Engineer: The target is Immunity protein 30 domain-containing protein.

Target sequence: MDSQLVDPYELQLRKALDKVLPDAYESLKTLDQMPIEIGMKVLGVLVNYACESQNITVITLARDAIKKIPLKWLTQYYPEVVNRSIDWADEWQYIRLLEVTREVAPELLKVFIDRGLFSENDEIHETAEYFRSKQS

Starting minibinder: MTEEEEREALKAEVEALRAEIRARFRARADEMRDEAKKRGYNPFEDSSIFDVGGDVADYFYVVLLNALDE

Analyst: All structures here are modelled, so every effect on binding is a prediction rather than a measurement.

Engineer: Is the binder weaker or stronger with Ala29Met, in its first helix?

Analyst: Stronger, by prediction. Alanine rests against the target's Trp92; methionine keeps that contact and also reaches the target's Gln54, which the binder's Arg22 now engages too. The longer, flexible side chain probably fills space that a methyl group leaves open. This variant becomes the incumbent, the design to beat.

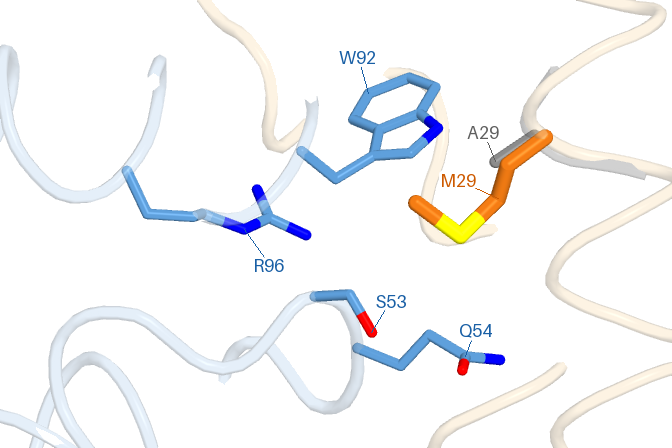
Ala29Met near Gln54 and Trp92, with the old side chain gray, the new one orange and target residues blue. Only one of the repeated predictions is pictured each time, with dashes for its possible hydrogen bonds; some don't hold up in repeat predictions, and the text doesn't count them.

Engineer: Should Pro43Glu, in the binder's loop, be avoided?

Analyst: Not necessarily; it is predicted to be neutral. Proline only grazes the target's Ile95. Glutamate lands near the target's like-charged Glu123 and Glu126, and the binder's Phe44 loses touch with Glu123. Any repulsion seems tolerable, but nothing is gained, so the incumbent stays.

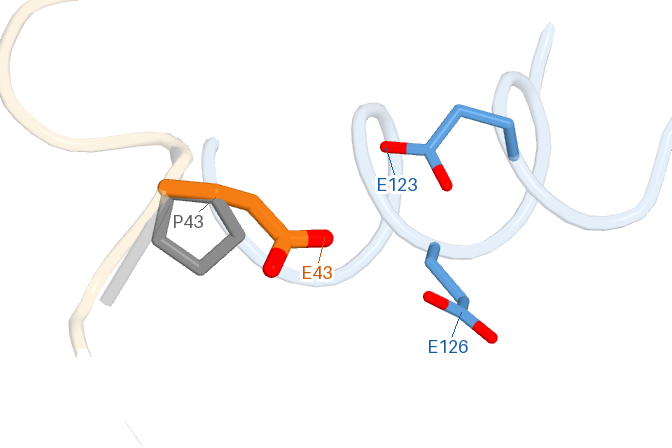
Pro43Glu with the target's Glu123 and Glu126.

Engineer: Could Asp55Ala, in the second helix, weaken the interaction?

Analyst: Unlikely; modelled binding stays similar. The aspartate lies against the target's Asn55 and hydrogen-bonds to Thr57 and the backbone of Ile56 and Thr57. Alanine keeps only a backbone hydrogen bond with the target's Tyr9. Perhaps those lost bonds barely repay the cost of stripping water from a carboxylate. We keep the incumbent.

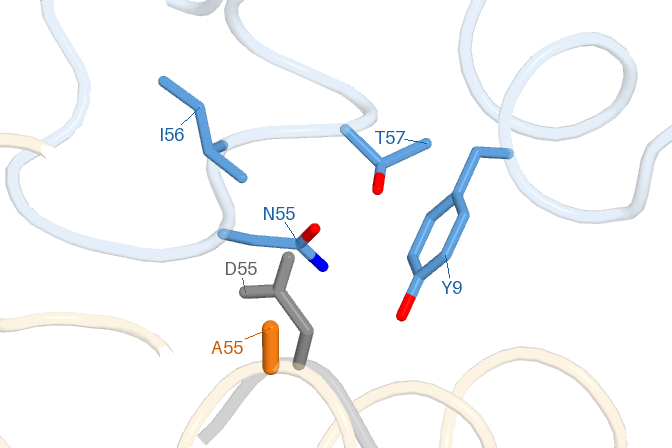
Asp55Ala among the target's Tyr9, Asn55, Ile56 and Thr57.

Engineer: How's binding affected by Asp55Glu?

Analyst: It isn't, really, in the prediction. Glutamate retains the contacts with the target's Tyr9 and Asn55 and a hydrogen bond to Thr57, but loses those to the backbone of Ile56 and Thr57. The acid's exact reach appears unimportant, and aspartate stays.

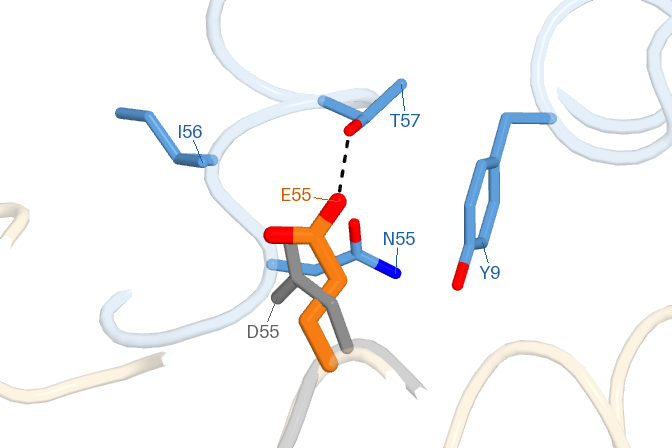
Asp55Glu beside the target's Tyr9, Asn55, Ile56 and Thr57.

Engineer: Is Arg33Tyr, in the first helix, deleterious to binding?

Analyst: Yes, it is predicted to be deleterious. Arginine lies against the target's Trp92 while forming salt bridges with Glu91 and Glu123. Tyrosine touches Trp92 and Ile95 but cannot pair with the acids, and the binder's Asp34 ends up near the like-charged Glu123. This acidic patch probably needs the positive charge, so arginine remains.

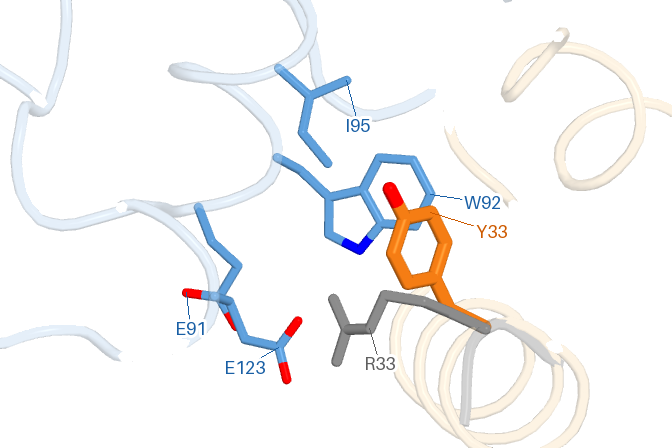
Arg33Tyr with the target's Glu91, Trp92, Ile95 and Glu123.

Engineer: Weaker or stronger with Arg18Lys, earlier in that helix?

Analyst: Neither, as modelled. Both side chains just brush the target's Gln12. One long, positive residue apparently substitutes for another at this edge of the interface, and the incumbent is unchanged.

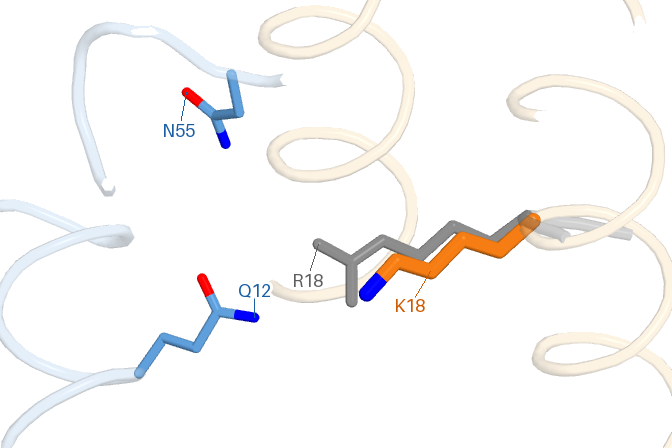
Arg18Lys near the target's Gln12 and Asn55.

Engineer: Should we avoid Asn66Arg, near the end of the second helix?

Analyst: Yes, predicted binding drops. Asparagine hydrogen-bonds to the backbone of the target's Pro8, touches Leu11 and has a backbone hydrogen bond with Lys15. Arginine keeps only the Leu11 contact. A short amide likely fits this spot better than a long cation so close to Lys15, and we retain it.

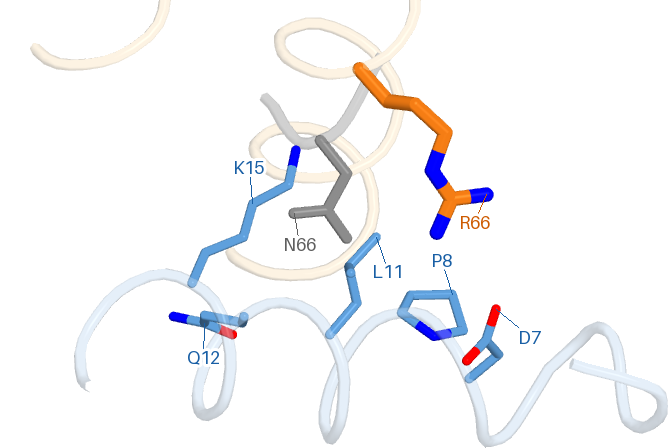
Asn66Arg with the target's Pro8, Leu11 and Lys15.

Engineer: Could Asp69Glu, at the binder's tail end, weaken the interaction?

Analyst: Unlikely; it is expected to stay similar. Aspartate forms a salt bridge with the target's Lys15, whereas glutamate only skims Lys15 and Lys19. A bridge at a helix end may be too exposed to water to contribute much. The incumbent stands.

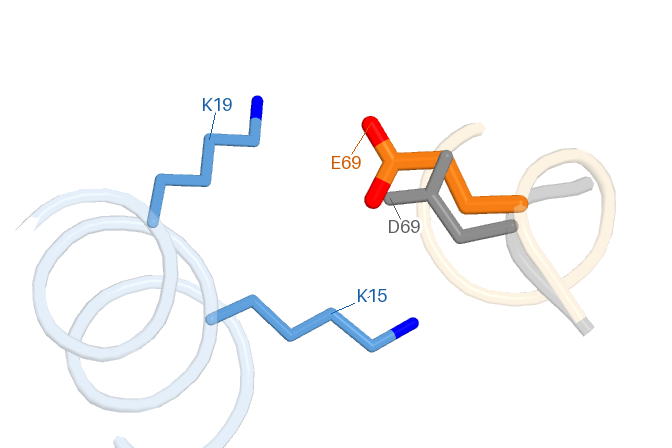
Asp69Glu beside the target's Lys15 and Lys19.

Engineer: What does Asp55Asn do to binding?

Analyst: Very little, by prediction. Asparagine keeps the contacts with the target's Tyr9 and Asn55 but gives up the hydrogen bonds to Ile56 and Thr57. With alanine and glutamate also neutral, the binder seems to need neither the charge nor those bonds here. The mutation is not carried forward.

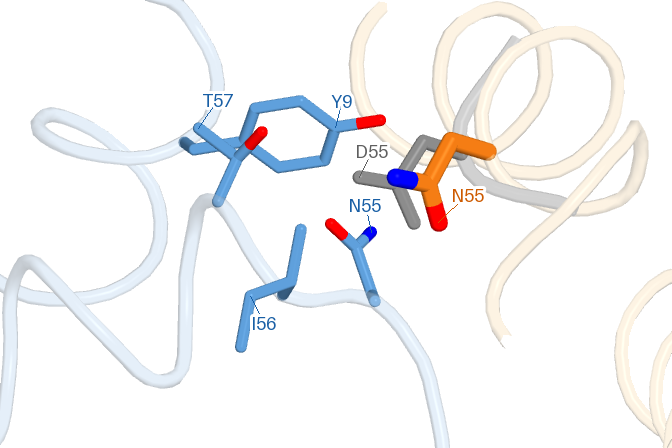
Asp55Asn among the target's Tyr9, Asn55, Ile56 and Thr57.

Engineer: Is Arg18Ala deleterious?

Analyst: Yes, modelled binding suffers. Arginine's faint contact with the target's Gln12 disappears, which hardly explains the decline. Since lysine is tolerated, length or positive charge may matter, perhaps for the binder's own fold or its attraction to an acidic target. Arginine stays.

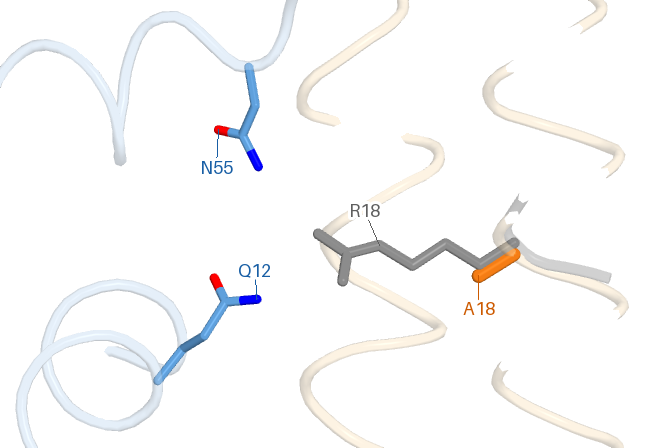
Arg18Ala near the target's Gln12 and Asn55.

Engineer: Weaker or stronger with Ser47Arg, at the start of the second helix?

Analyst: Neither, the prediction says. Serine hydrogen-bonds to the target's Arg96 and Glu99. Arginine makes a salt bridge with Glu99 but also brings its charge close to Arg96, and the binder loses contacts elsewhere, including Met29 with the target's Gln54. Gains and losses plausibly cancel, leaving the incumbent in place.

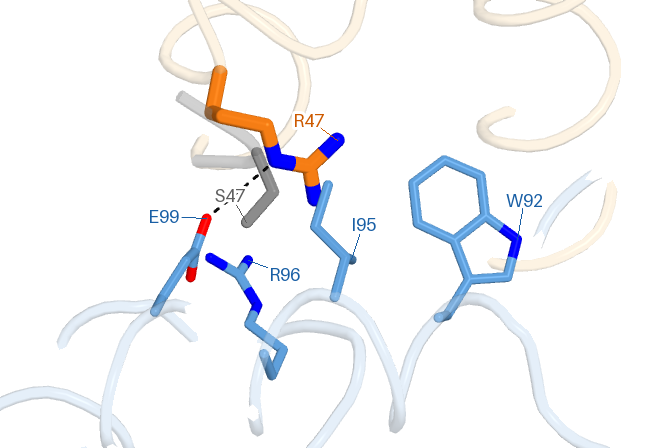
Ser47Arg with the target's Ile95, Arg96 and Glu99.

Engineer: Should Arg26Tyr, in the first helix, be avoided?

Analyst: Yes, predicted binding falls sharply. Arginine forms a salt bridge with the target's Asp90 and lies against Trp92. With tyrosine, the binder has no reliable modelled placement, so I can't describe new contacts. The lost charge pair, a poorly fitting ring, or both could be responsible. We keep arginine.

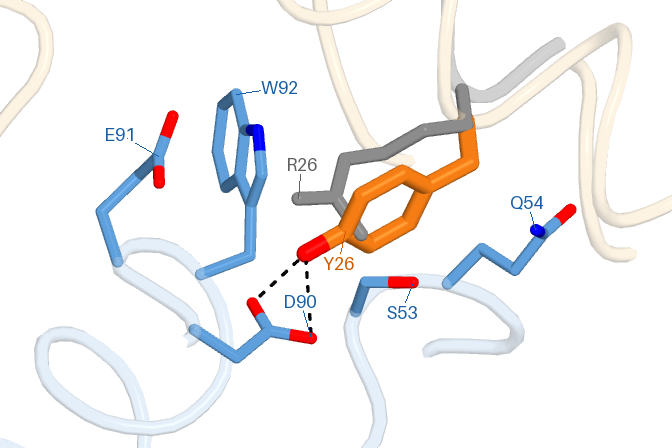
Arg26Tyr near the target's Asp90 and Trp92.

Engineer: Could Arg22Tyr, one helical turn earlier, weaken the interaction?

Analyst: Yes, it likely does, according to the prediction. Tyrosine preserves arginine's packing and backbone hydrogen bond with the target's Gln54, but loses the salt bridge to Glu52. The binder's hold on the target's Ile56 also loosens. Packing alone seems unable to replace the charge pair, and the incumbent remains.

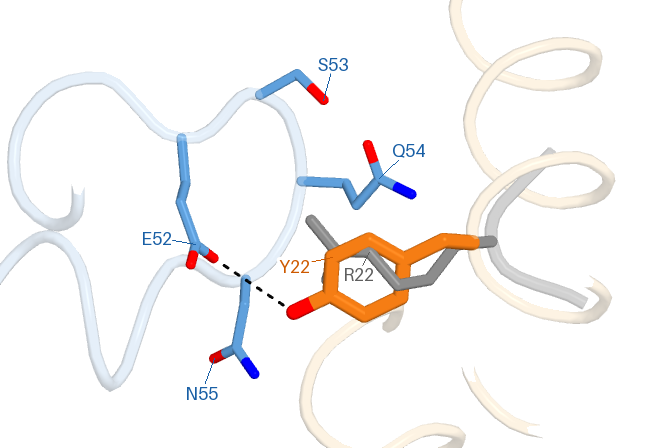
Arg22Tyr beside the target's Glu52 and Gln54.

Engineer: How's binding affected by Asp58Asn, midway along the second helix?

Analyst: Positively, as modelled. Aspartate hydrogen-bonds to the target's Asn55. Asparagine bonds to both Asn55 and Tyr9 and nestles against them, while the binder's Arg22 gains a hydrogen bond to Asn55. An amide can donate as well as accept hydrogen bonds and is easier to bury than a charge, which may suit this polar but uncharged spot. This variant, carrying Met29 and Asn58, is the new incumbent.

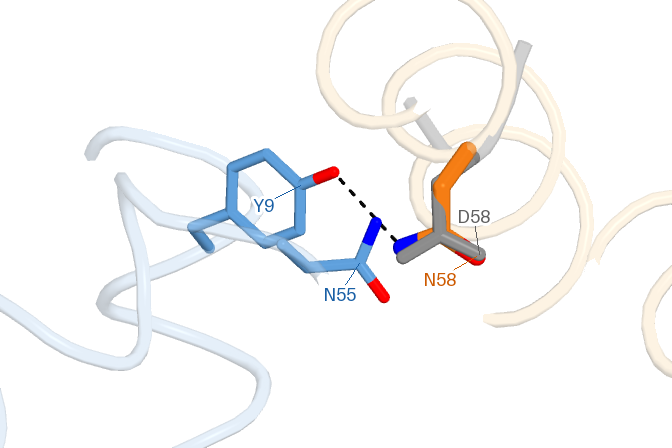
Asp58Asn with the target's Tyr9 and Asn55.

Engineer: Is Asp51Ser, in the same helix, deleterious?

Analyst: Yes, predicted binding is weaker. Aspartate sits against the target's Gln54 and Asn55 and hydrogen-bonds to the backbone of Asn55 and Ile56. Serine keeps only the Gln54 contact, and the binder's Asp55 loses contacts with the target's Tyr9 and Thr57. Serine is probably too short to grip the backbone as the carboxylate does, so aspartate stays.

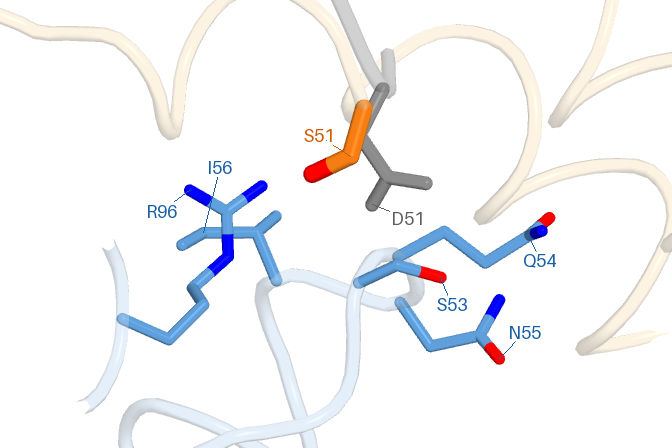
Asp51Ser beside the target's Gln54, Asn55 and Ile56.

Engineer: Weaker or stronger with Phe60Ala, further along that helix?

Analyst: Neither, by prediction. The binder's Asn58 packs less against the target's Tyr9, but neither phenylalanine nor alanine makes lasting contact with the target. The ring seems unnecessary for the interface, though that says little about folding stability. The incumbent holds.

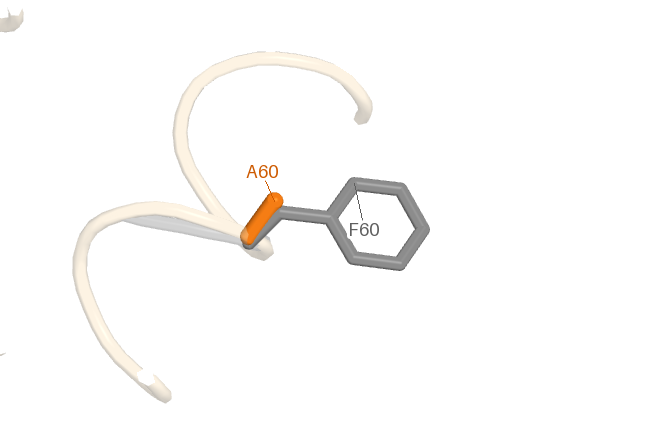
Phe60Ala, with no target residue close enough to be drawn.

Engineer: Should Phe44Ala, in the loop, be avoided?

Analyst: Not necessarily; it comes out neutral in the prediction. Phenylalanine touches the target's Ile95, Glu123, Glu126, Thr127 and Tyr130, and alanine keeps only Tyr130. The binder's Arg33 and Lys37 add packing with the target's Glu91 and Glu123, respectively, which may compensate, but the contacts don't fully explain the tolerance. Phenylalanine is retained.

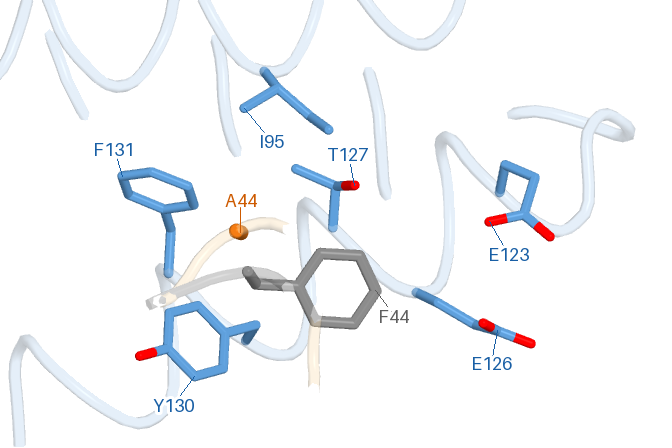
Phe44Ala among the target's Ile95, Glu123, Glu126, Thr127 and Tyr130.

Engineer: Could Ser47Asn weaken the interaction?

Analyst: Unlikely; it is predicted to strengthen it. Asparagine preserves serine's hydrogen bonds to the target's Arg96 and Glu99 and adds packing against Trp92. In the binder's loop, Glu45 gains a salt bridge with the target's Arg102, and Asn42 a hydrogen bond to Tyr130. A neutral amide can presumably serve both opposite charges without the repulsion arginine brings. This variant becomes the incumbent.

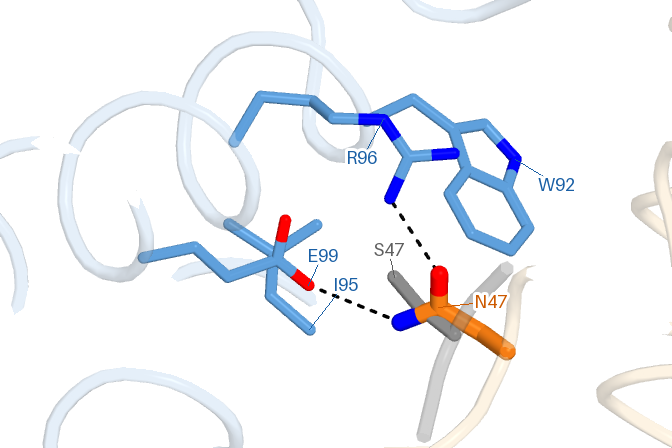
Ser47Asn with the target's Trp92, Arg96 and Glu99.

Engineer: Which design is best overall?

Analyst: The one combining Ala29Met, Asp58Asn and Ser47Asn. It is predicted to bind far better than the start, with a confidently modelled interface.

Final sequence: MTEEEEREALKAEVEALRAEIRARFRARMDEMRDEAKKRGYNPFEDNSIFDVGGDVANYFYVVLLNALDE

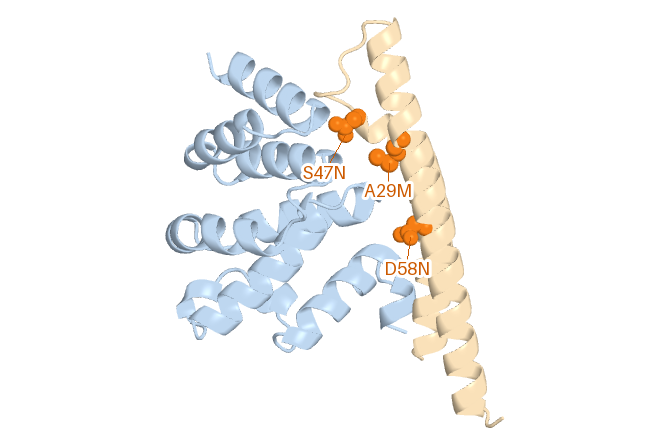
The whole final complex, with the target pale blue, the binder pale orange and the side chains that differ from the start as orange spheres.

Engineer: So what does this target want from a binder?

Analyst: The predictions favor positive side chains along the first helix, facing the target's acids: Arg22 for Glu52, Arg26 for Asp90, and Arg33 for Glu91 and Glu123. Tyrosine is disfavored at each, most severely at position 26. Among them, a longer hydrophobic residue, Met29, spans the target's Gln54 and Trp92. Position 18 does better with arginine or lysine than alanine, despite its scant contact.

On the second helix, they favor compact hydrogen-bonding side chains: Asn47 for the target's Arg96 and Glu99, Asp51 for the backbone of Asn55 and Ile56, Asn58 for Tyr9 and Asn55, and Asn66 near Leu11 and Lys15. Avoid shortening Asp51 to serine or putting arginine at 66. Binder positions 43, 44, 55, 60 and 69 tolerate the mutations tried, so even a residue with many contacts, such as Phe44 or Asp55, need not be essential to predicted binding.